Scientist: The target is proteinase inhibitor I78.

Target sequence: MATKEQWPELAGKTGAEAQAAVKADRPDVEVQVMDEGSPCTMDYRTDRVRIFVNTDGKVSGTPMCG

Starting minibinder: PVERAMRRMKREVDYIDTPRDVTLTMRRIMREIRAEFMKMPGGREMMEELGRQATAYYEEVVADIEAGRAEERRRRNNQ

Predicted complex (target, then binder):
Amino acid sequence: MATKEQWPELAGKTGAEAQAAVKADRPDVEVQVMDEGSPCTMDYRTDRVRIFVNTDGKVSGTPMCG
Amino acid sequence: PVERAMRRMKREVDYIDTPRDVTLTMRRIMREIRAEFMKMPGGREMMEELGRQATAYYEEVVADIEAGRAEERRRRNNQ
């Protein structure tokens, strides 16, 4: 079952809240919380969710597999 | 379509002079292309190939900016 790949409902949550929610929905993926603007690879992975947070520690944009 | 996506990415990134703005811009473009490619047969494989090429390009652009070659890159790309 596990076809959820985007979490638009997490925009504005803290990084910790978003990480917990993603892991609850998809315990099989690696979750990375990162500062927005941090250098990162541009590769595409279906087993990873990057959660980018702003300087207030809140999710910027929509967490998604990639 | 991967070649077209890379041309778009290079065109949009060419005038950016900070690594942070390159990062944010390339992430936005990659998400937009992801939405487009996932509608197509073979879209996942196309995203994987694009990701490899985009990572290589990203590293090149950031290295150029850090070495102070951003203006020279723009001049080359606009000839």

Colleague: All the structures and binding changes here are computed predictions, not observations.

Scientist: Does changing the binder's methionine 26 to tyrosine and tyrosine 58 to methionine make it bind better?

Colleague: No, it is predicted to bind far worse. Both original side chains rest against the target's Met42, one from helix 2 and one from helix 3. After the swap, the binder cannot be placed reliably. The fit around Met42 may depend on where the ring and the flexible chain each sit.

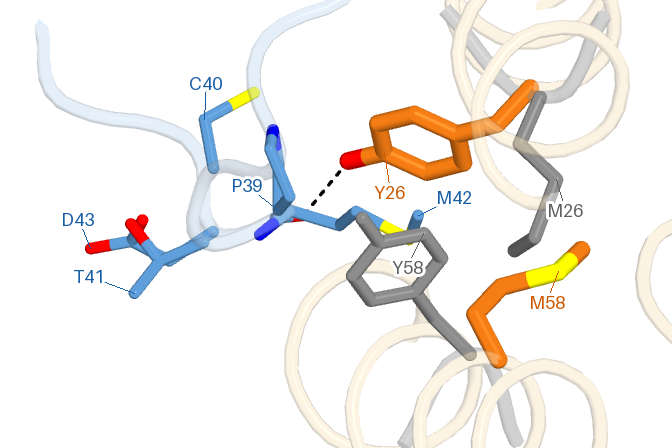
Methionine 26 to tyrosine and tyrosine 58 to methionine near target Met42, with old side chains gray, new ones orange and target residues blue. The close-ups each come from a single predicted structure, whose polar contacts are dashed; the discussion ignores those that don't recur across predictions.

Scientist: How would you rate threonine 23 to isoleucine with arginine 31 to histidine: helpful, harmful or neutral?

Colleague: Predicted to be about neutral, so the starting design stays. Ile23 settles against the target's Gly37, Cys40 and Met42, which threonine only grazes. His31 still meets target Met64 but loses arginine's hydrogen bond to the target backbone at Thr62. Elsewhere, binder Arg20 gains a salt bridge to target Asp35, while binder Arg27 loses some packing. Gains and losses may cancel.

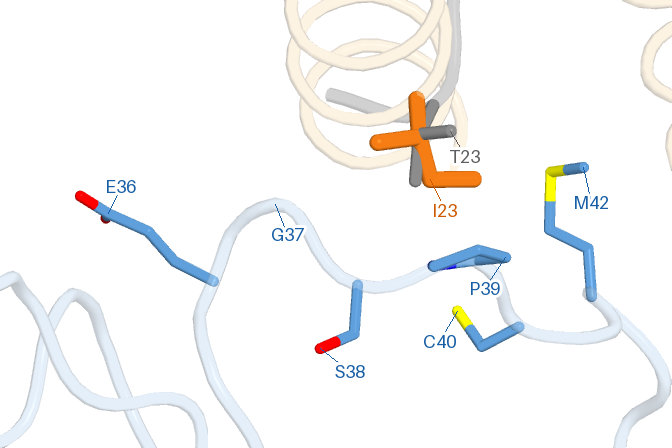
Threonine 23 to isoleucine beside target Gly37, Cys40 and Met42.

Scientist: Do arginine 27 to lysine, alanine 54 to glutamine and tyrosine 58 to arginine improve recognition of the target?

Colleague: No, predicted recognition worsens sharply. The binder's Arg27 lies against target Cys40, Met42 and Phe52, and its Ala54 and Tyr58 also flank Met42. No dependable arrangement emerges for the variant. Surrounding a greasy methionine with more polar groups could be the trouble.

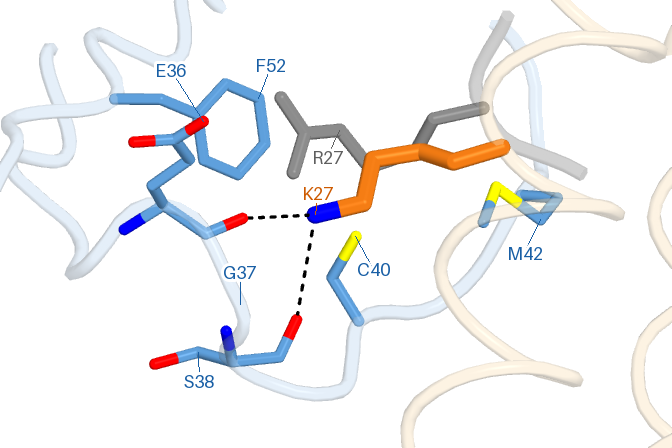
Arginine 27 to lysine near target Cys40, Met42 and Phe52.

Scientist: Will arginine 20 to asparagine, threonine 23 to isoleucine and tyrosine 58 to phenylalanine let the binder engage more strongly?

Colleague: No, less strongly in the prediction, and its placement is uncertain. Binder Arg20 normally touches target Gly37 and forms a salt bridge with Glu36 next door, which neutral asparagine cannot do. Phenylalanine also removes the hydroxyl from a ring beside target Met42. Either seems a likelier cause than Ile23, which appears in the neutral variant.

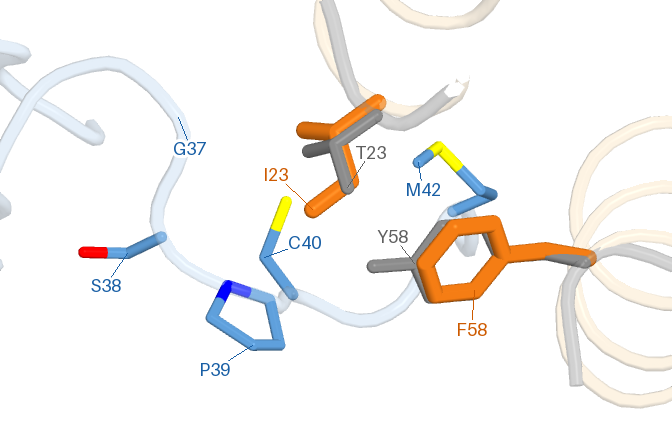
Threonine 23 to isoleucine and tyrosine 58 to phenylalanine near target Pro39, Cys40 and Met42.

Scientist: With leucine 24 to glutamate and arginine 31 to tyrosine, does the variant bind more tightly than the best design so far?

Colleague: No, computed binding is weaker. Leucine only brushes the target's Glu36 and Gly37, whereas Glu24 presses against them, probably bringing repulsion between the two glutamates. Tyr31 keeps contact with target Met64 but gives up the hydrogen bond to target Thr62.

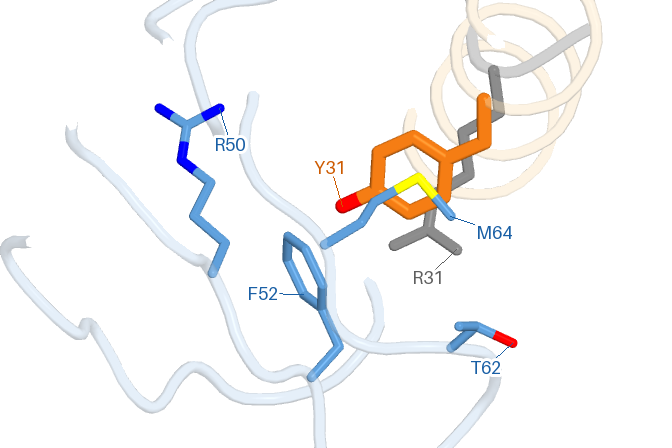
Arginine 31 to tyrosine beside target Thr62 and Met64.

Scientist: Should I worry that isoleucine 33 to alanine and threonine 55 to glutamine might wreck binding?

Colleague: No, they are expected to enhance it, and both carry forward. Position 33 makes no lasting target contact either way. Like threonine, Gln55 leans on target Thr41 and hydrogen bonds to the backbone of target Met42, but the bond to the neighboring Asp43 backbone disappears. These contacts don't explain the gain.

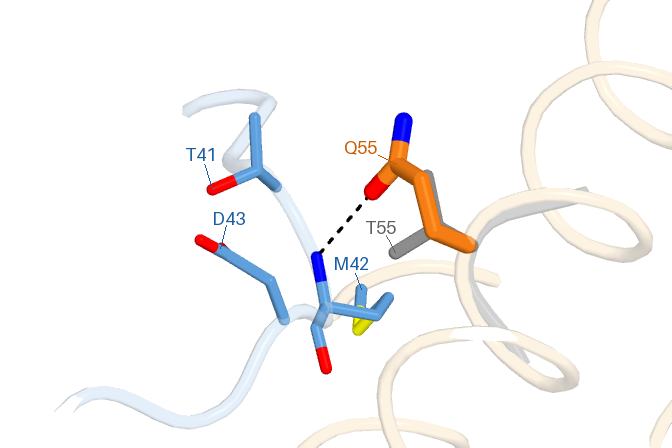
Threonine 55 to glutamine beside target Thr41, Met42 and Asp43.

Scientist: Does binding go up with arginine 34 to glutamate and alanine 54 to arginine?

Colleague: No, predicted binding falls steeply, with no trustworthy bound structure. Binder Arg34 pairs with the target's Glu5, touches its Tyr44 and Met64, and hydrogen bonds to its Cys65 backbone. Glutamate would probably repel Glu5 and cannot donate that bond. Arg54 also adds bulk and charge where alanine just skims target Met42.

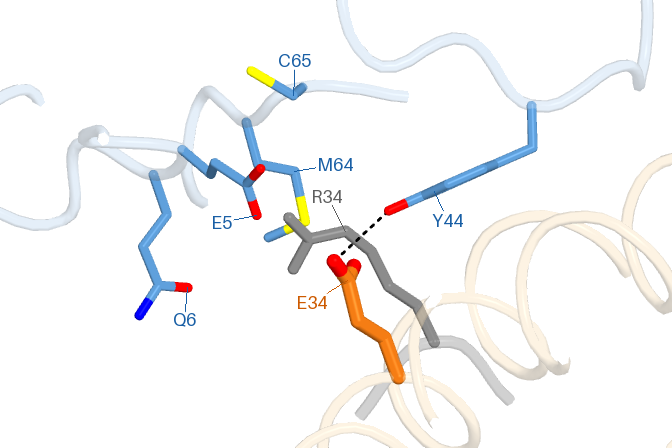
Arginine 34 to glutamate near target Glu5, Tyr44, Met64 and Cys65.

Scientist: Glutamate 48 to tryptophan with alanine 54 to isoleucine: does that help, hurt or neither?

Colleague: It hurts predicted binding. Trp48 reaches the target's Tyr44 no better than glutamate does. Ile54 makes fuller contact with target Met42, as does binder Thr23. The contacts leave the decline unexplained, but show that extra packing need not mean a better design.

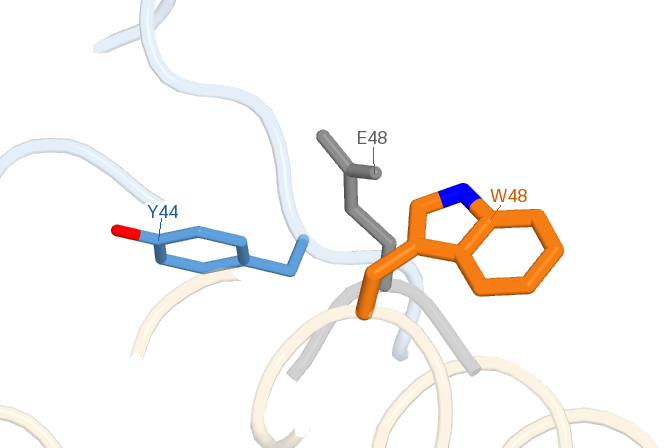
Glutamate 48 to tryptophan near target Tyr44.

Scientist: Is recognition improved by arginine 31 to glutamine and glutamate 48 to aspartate?

Colleague: No, modelled recognition worsens. Gln31 still lies against target Met64, and Asp48 stays at the fringe of target Tyr44. Binder Arg27 loses contact with target Cys40, so the cost could be indirect, though the cause is unclear.

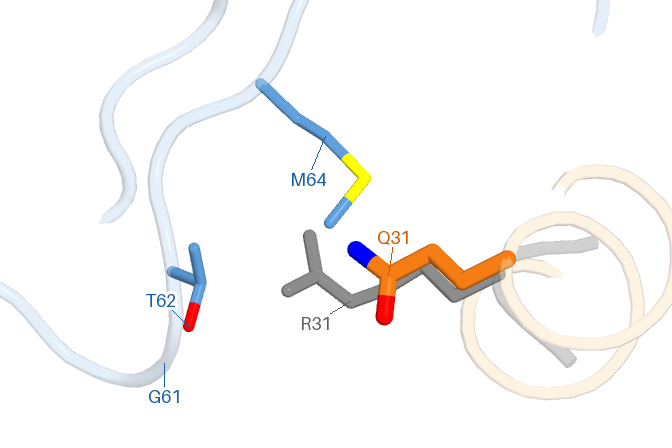
Arginine 31 to glutamine near target Thr62 and Met64.

Scientist: Will the binder hold on more strongly with arginine 20 to glutamine, methionine 26 to arginine and glutamate 48 to valine?

Colleague: No, much less strongly by prediction, and where it sits is unresolved. In the best design so far, Arg20 touches target Gly37, Met26 rests on target Met42, and Glu48 hardly reaches target Tyr44. Putting a charge into the nonpolar contact between the two methionines is a plausible cause.

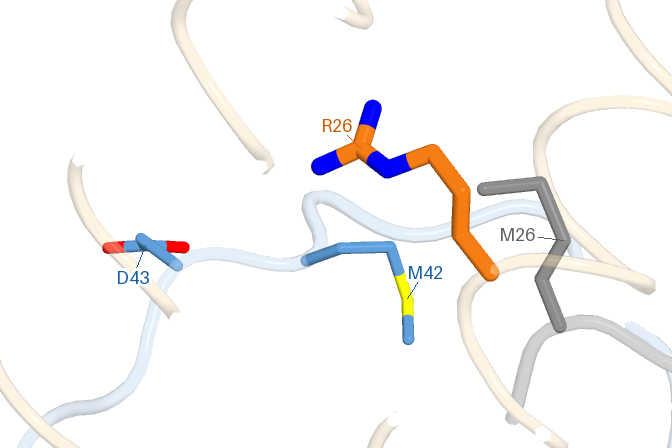
Methionine 26 to arginine near target Met42 and Asp43.

Scientist: Is a variant with arginine 20 to tyrosine, arginine 31 to tyrosine and tyrosine 58 to phenylalanine tighter than the best design so far?

Colleague: No, computed binding is far weaker. The new rings keep the same target partners, Gly37, Met64 and Met42 respectively, so the contacts offer no clear reason. Losing positive charge near target Glu36, or the hydroxyl of binder Tyr58, might matter.

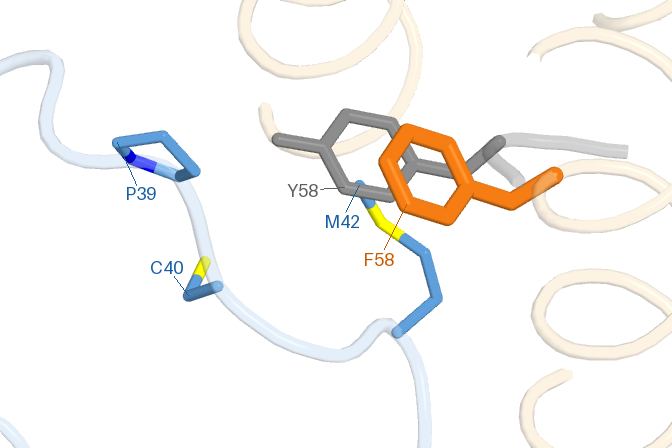
Tyrosine 58 to phenylalanine near target Pro39, Cys40 and Met42.

Scientist: Should I be concerned about glutamate 3 to aspartate, arginine 44 to histidine and valine 62 to isoleucine?

Colleague: No, predicted binding improves, and all three are kept. Binder Arg44 forms a salt bridge with target Glu5 and touches target Thr46. Histidine retains Thr46 and trades the bridge for packing and a hydrogen bond with the target's Tyr44, which binder Met38 stops touching. Binder positions 3 and 62 have no steady target partner, so the compact polar ring is the likeliest contributor, although no variant isolates it.

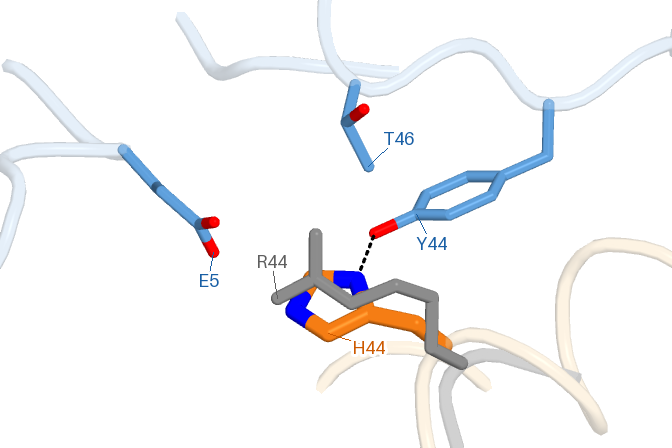
Arginine 44 to histidine beside target Glu5, Tyr44 and Thr46.

Scientist: Do aspartate 14 to alanine, proline 19 to isoleucine and arginine 31 to alanine make it bind better?

Colleague: Yes, predicted binding goes up, making this the best design so far. Ile19 gains a nonpolar contact with target Pro39 that the original proline lacks. Ala31 lets go of target Met64, and position 14 stays out of the interface. Ile19 may supply the gain, but the three effects cannot be separated.

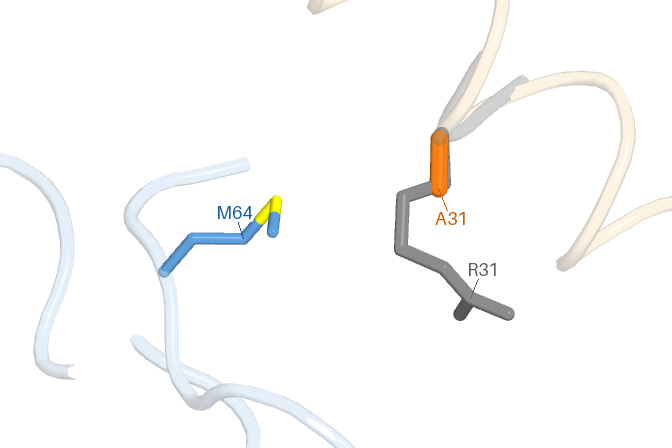
Arginine 31 to alanine near target Met64.

Scientist: How do arginine 27 to glutamate, methionine 47 to histidine and glutamine 55 to methionine rate?

Colleague: They hurt badly in the prediction, leaving no convincing placement. Beforehand, Arg27 spans target Cys40, Met42 and Phe52, Met47 meets target Tyr44, and Gln55 hydrogen bonds to the target backbone. Glutamate brings negative charge near target Glu36, histidine makes a greasy contact more polar, and methionine lacks glutamine's amide. Any of these could contribute.

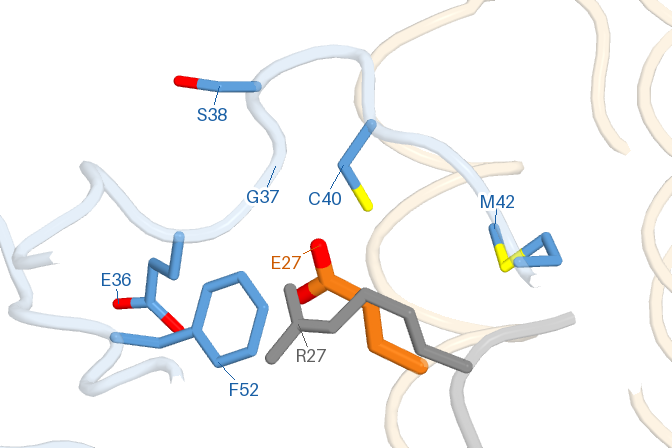
Arginine 27 to glutamate near target Glu36, Cys40, Met42 and Phe52.

Scientist: Do arginine 34 to phenylalanine and methionine 47 to tryptophan confer better recognition?

Colleague: No, modelled recognition is far worse. Phe34 still touches the target's Met64 but loses the salt bridge to its Glu5 and the hydrogen bond to its Cys65. Trp47 stays against target Tyr44, while binder Ile19 slips off target Pro39. Nonpolar bulk seems a poor substitute for arginine's polar bonds.

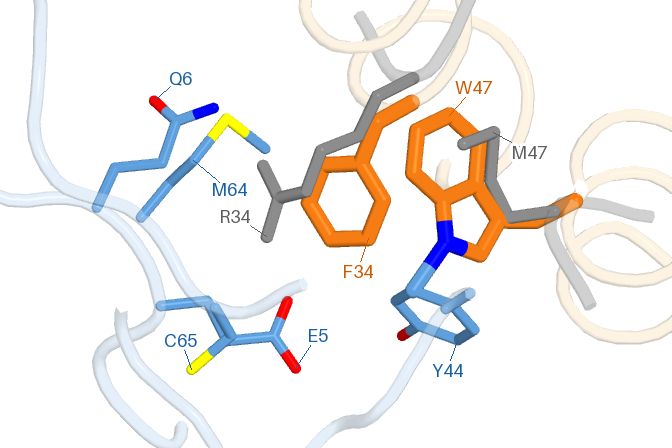
Arginine 34 to phenylalanine and methionine 47 to tryptophan near target Glu5, Tyr44, Met64 and Cys65.

Scientist: Will arginine 20 to tyrosine, threonine 23 to valine and glutamate 48 to arginine strengthen engagement?

Colleague: No, it is expected to weaken greatly. Val23 gains packing against target Gly37 and Met42, and Arg48 against target Tyr44. However, Tyr20 loses the salt bridge to target Glu36 that arginine makes in the best design so far, and binder Arg27 parts from target Cys40. Those losses may outweigh the added packing.

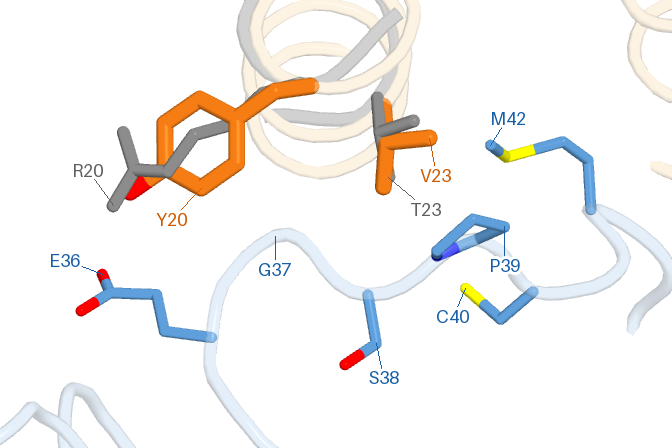
Arginine 20 to tyrosine and threonine 23 to valine near target Glu36, Gly37 and Met42.

Scientist: Compared with the best design so far, is binding tighter with arginine 34 to serine, alanine 54 to valine and tyrosine 58 to histidine?

Colleague: No, it is predicted to be far weaker. The short Ser34 loses the bonds to target Glu5 and Cys65 and scarcely reaches target Met64. Val54 and His58 both touch target Met42, yet binder Ile19, Arg27 and His44 each lose an interaction. Removing Arg34 may loosen the wider interface.

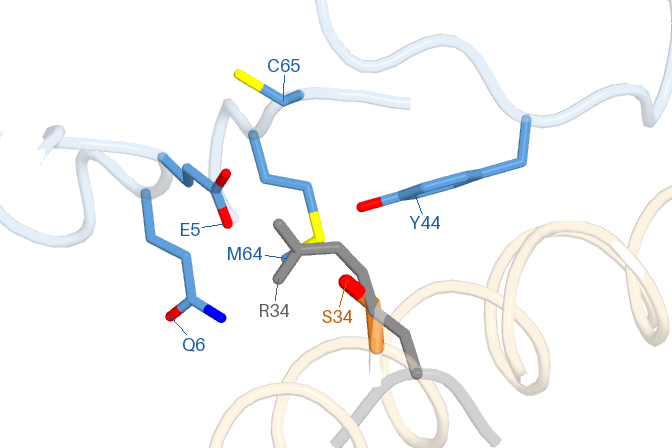
Arginine 34 to serine near target Glu5, Met64 and Cys65.

Scientist: Should I worry about arginine 20 to histidine and arginine 27 to methionine?

Colleague: Yes, binding is predicted to worsen. Met27 preserves the contacts with target Cys40, Met42 and Phe52, suggesting that arginine serves there partly through its long carbon chain. His20 stays on target Gly37 but loses the salt bridge to target Glu36, a likely cost.

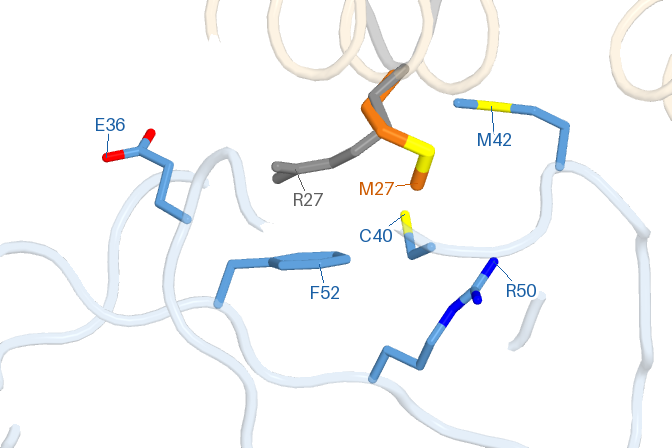
Arginine 27 to methionine beside target Cys40, Met42 and Phe52.

Scientist: Which design comes out best overall?

Colleague: The one combining isoleucine 33 to alanine, threonine 55 to glutamine, glutamate 3 to aspartate, arginine 44 to histidine, valine 62 to isoleucine, aspartate 14 to alanine, proline 19 to isoleucine and arginine 31 to alanine. It is predicted to bind far better than the start, with a confidently modelled interface.

Final sequence: PVDRAMRRMKREVAYIDTIRDVTLTMRRIMAEARAEFMKMPGGHEMMEELGRQAQAYYEEVIADIEAGRAEERRRRNNQ

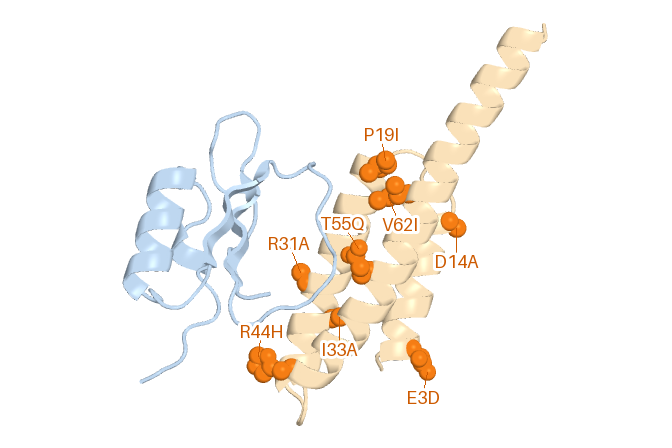
The whole final complex, with the target pale blue, the binder pale orange and side chains that differ from the start as orange spheres.

Scientist: So what does this target want from a binder?

Colleague: On helix 2, the predictions favor arginine at 34 for the target's Glu5 and Cys65 backbone, and at 20 for its Glu36. They also favor Arg27 lying across target Cys40, Met42 and Phe52, and nonpolar Ile19 against target Pro39. Binder Met26 and Tyr58 give target Met42 a flexible greasy chain and an aromatic ring to rest on. On helix 3, nonpolar Met47 and hydrogen-bonding His44 suit target Tyr44, while polar Gln55 bonds to the target backbone. Position 31 can be small.

Since the mutations come in groups, these individual preferences are inferences. The predictions argue against replacing binder Arg20 or Arg34, adding acids near the target's glutamates, or crowding its Met42 with new charge or with extra bulk at binder position 54.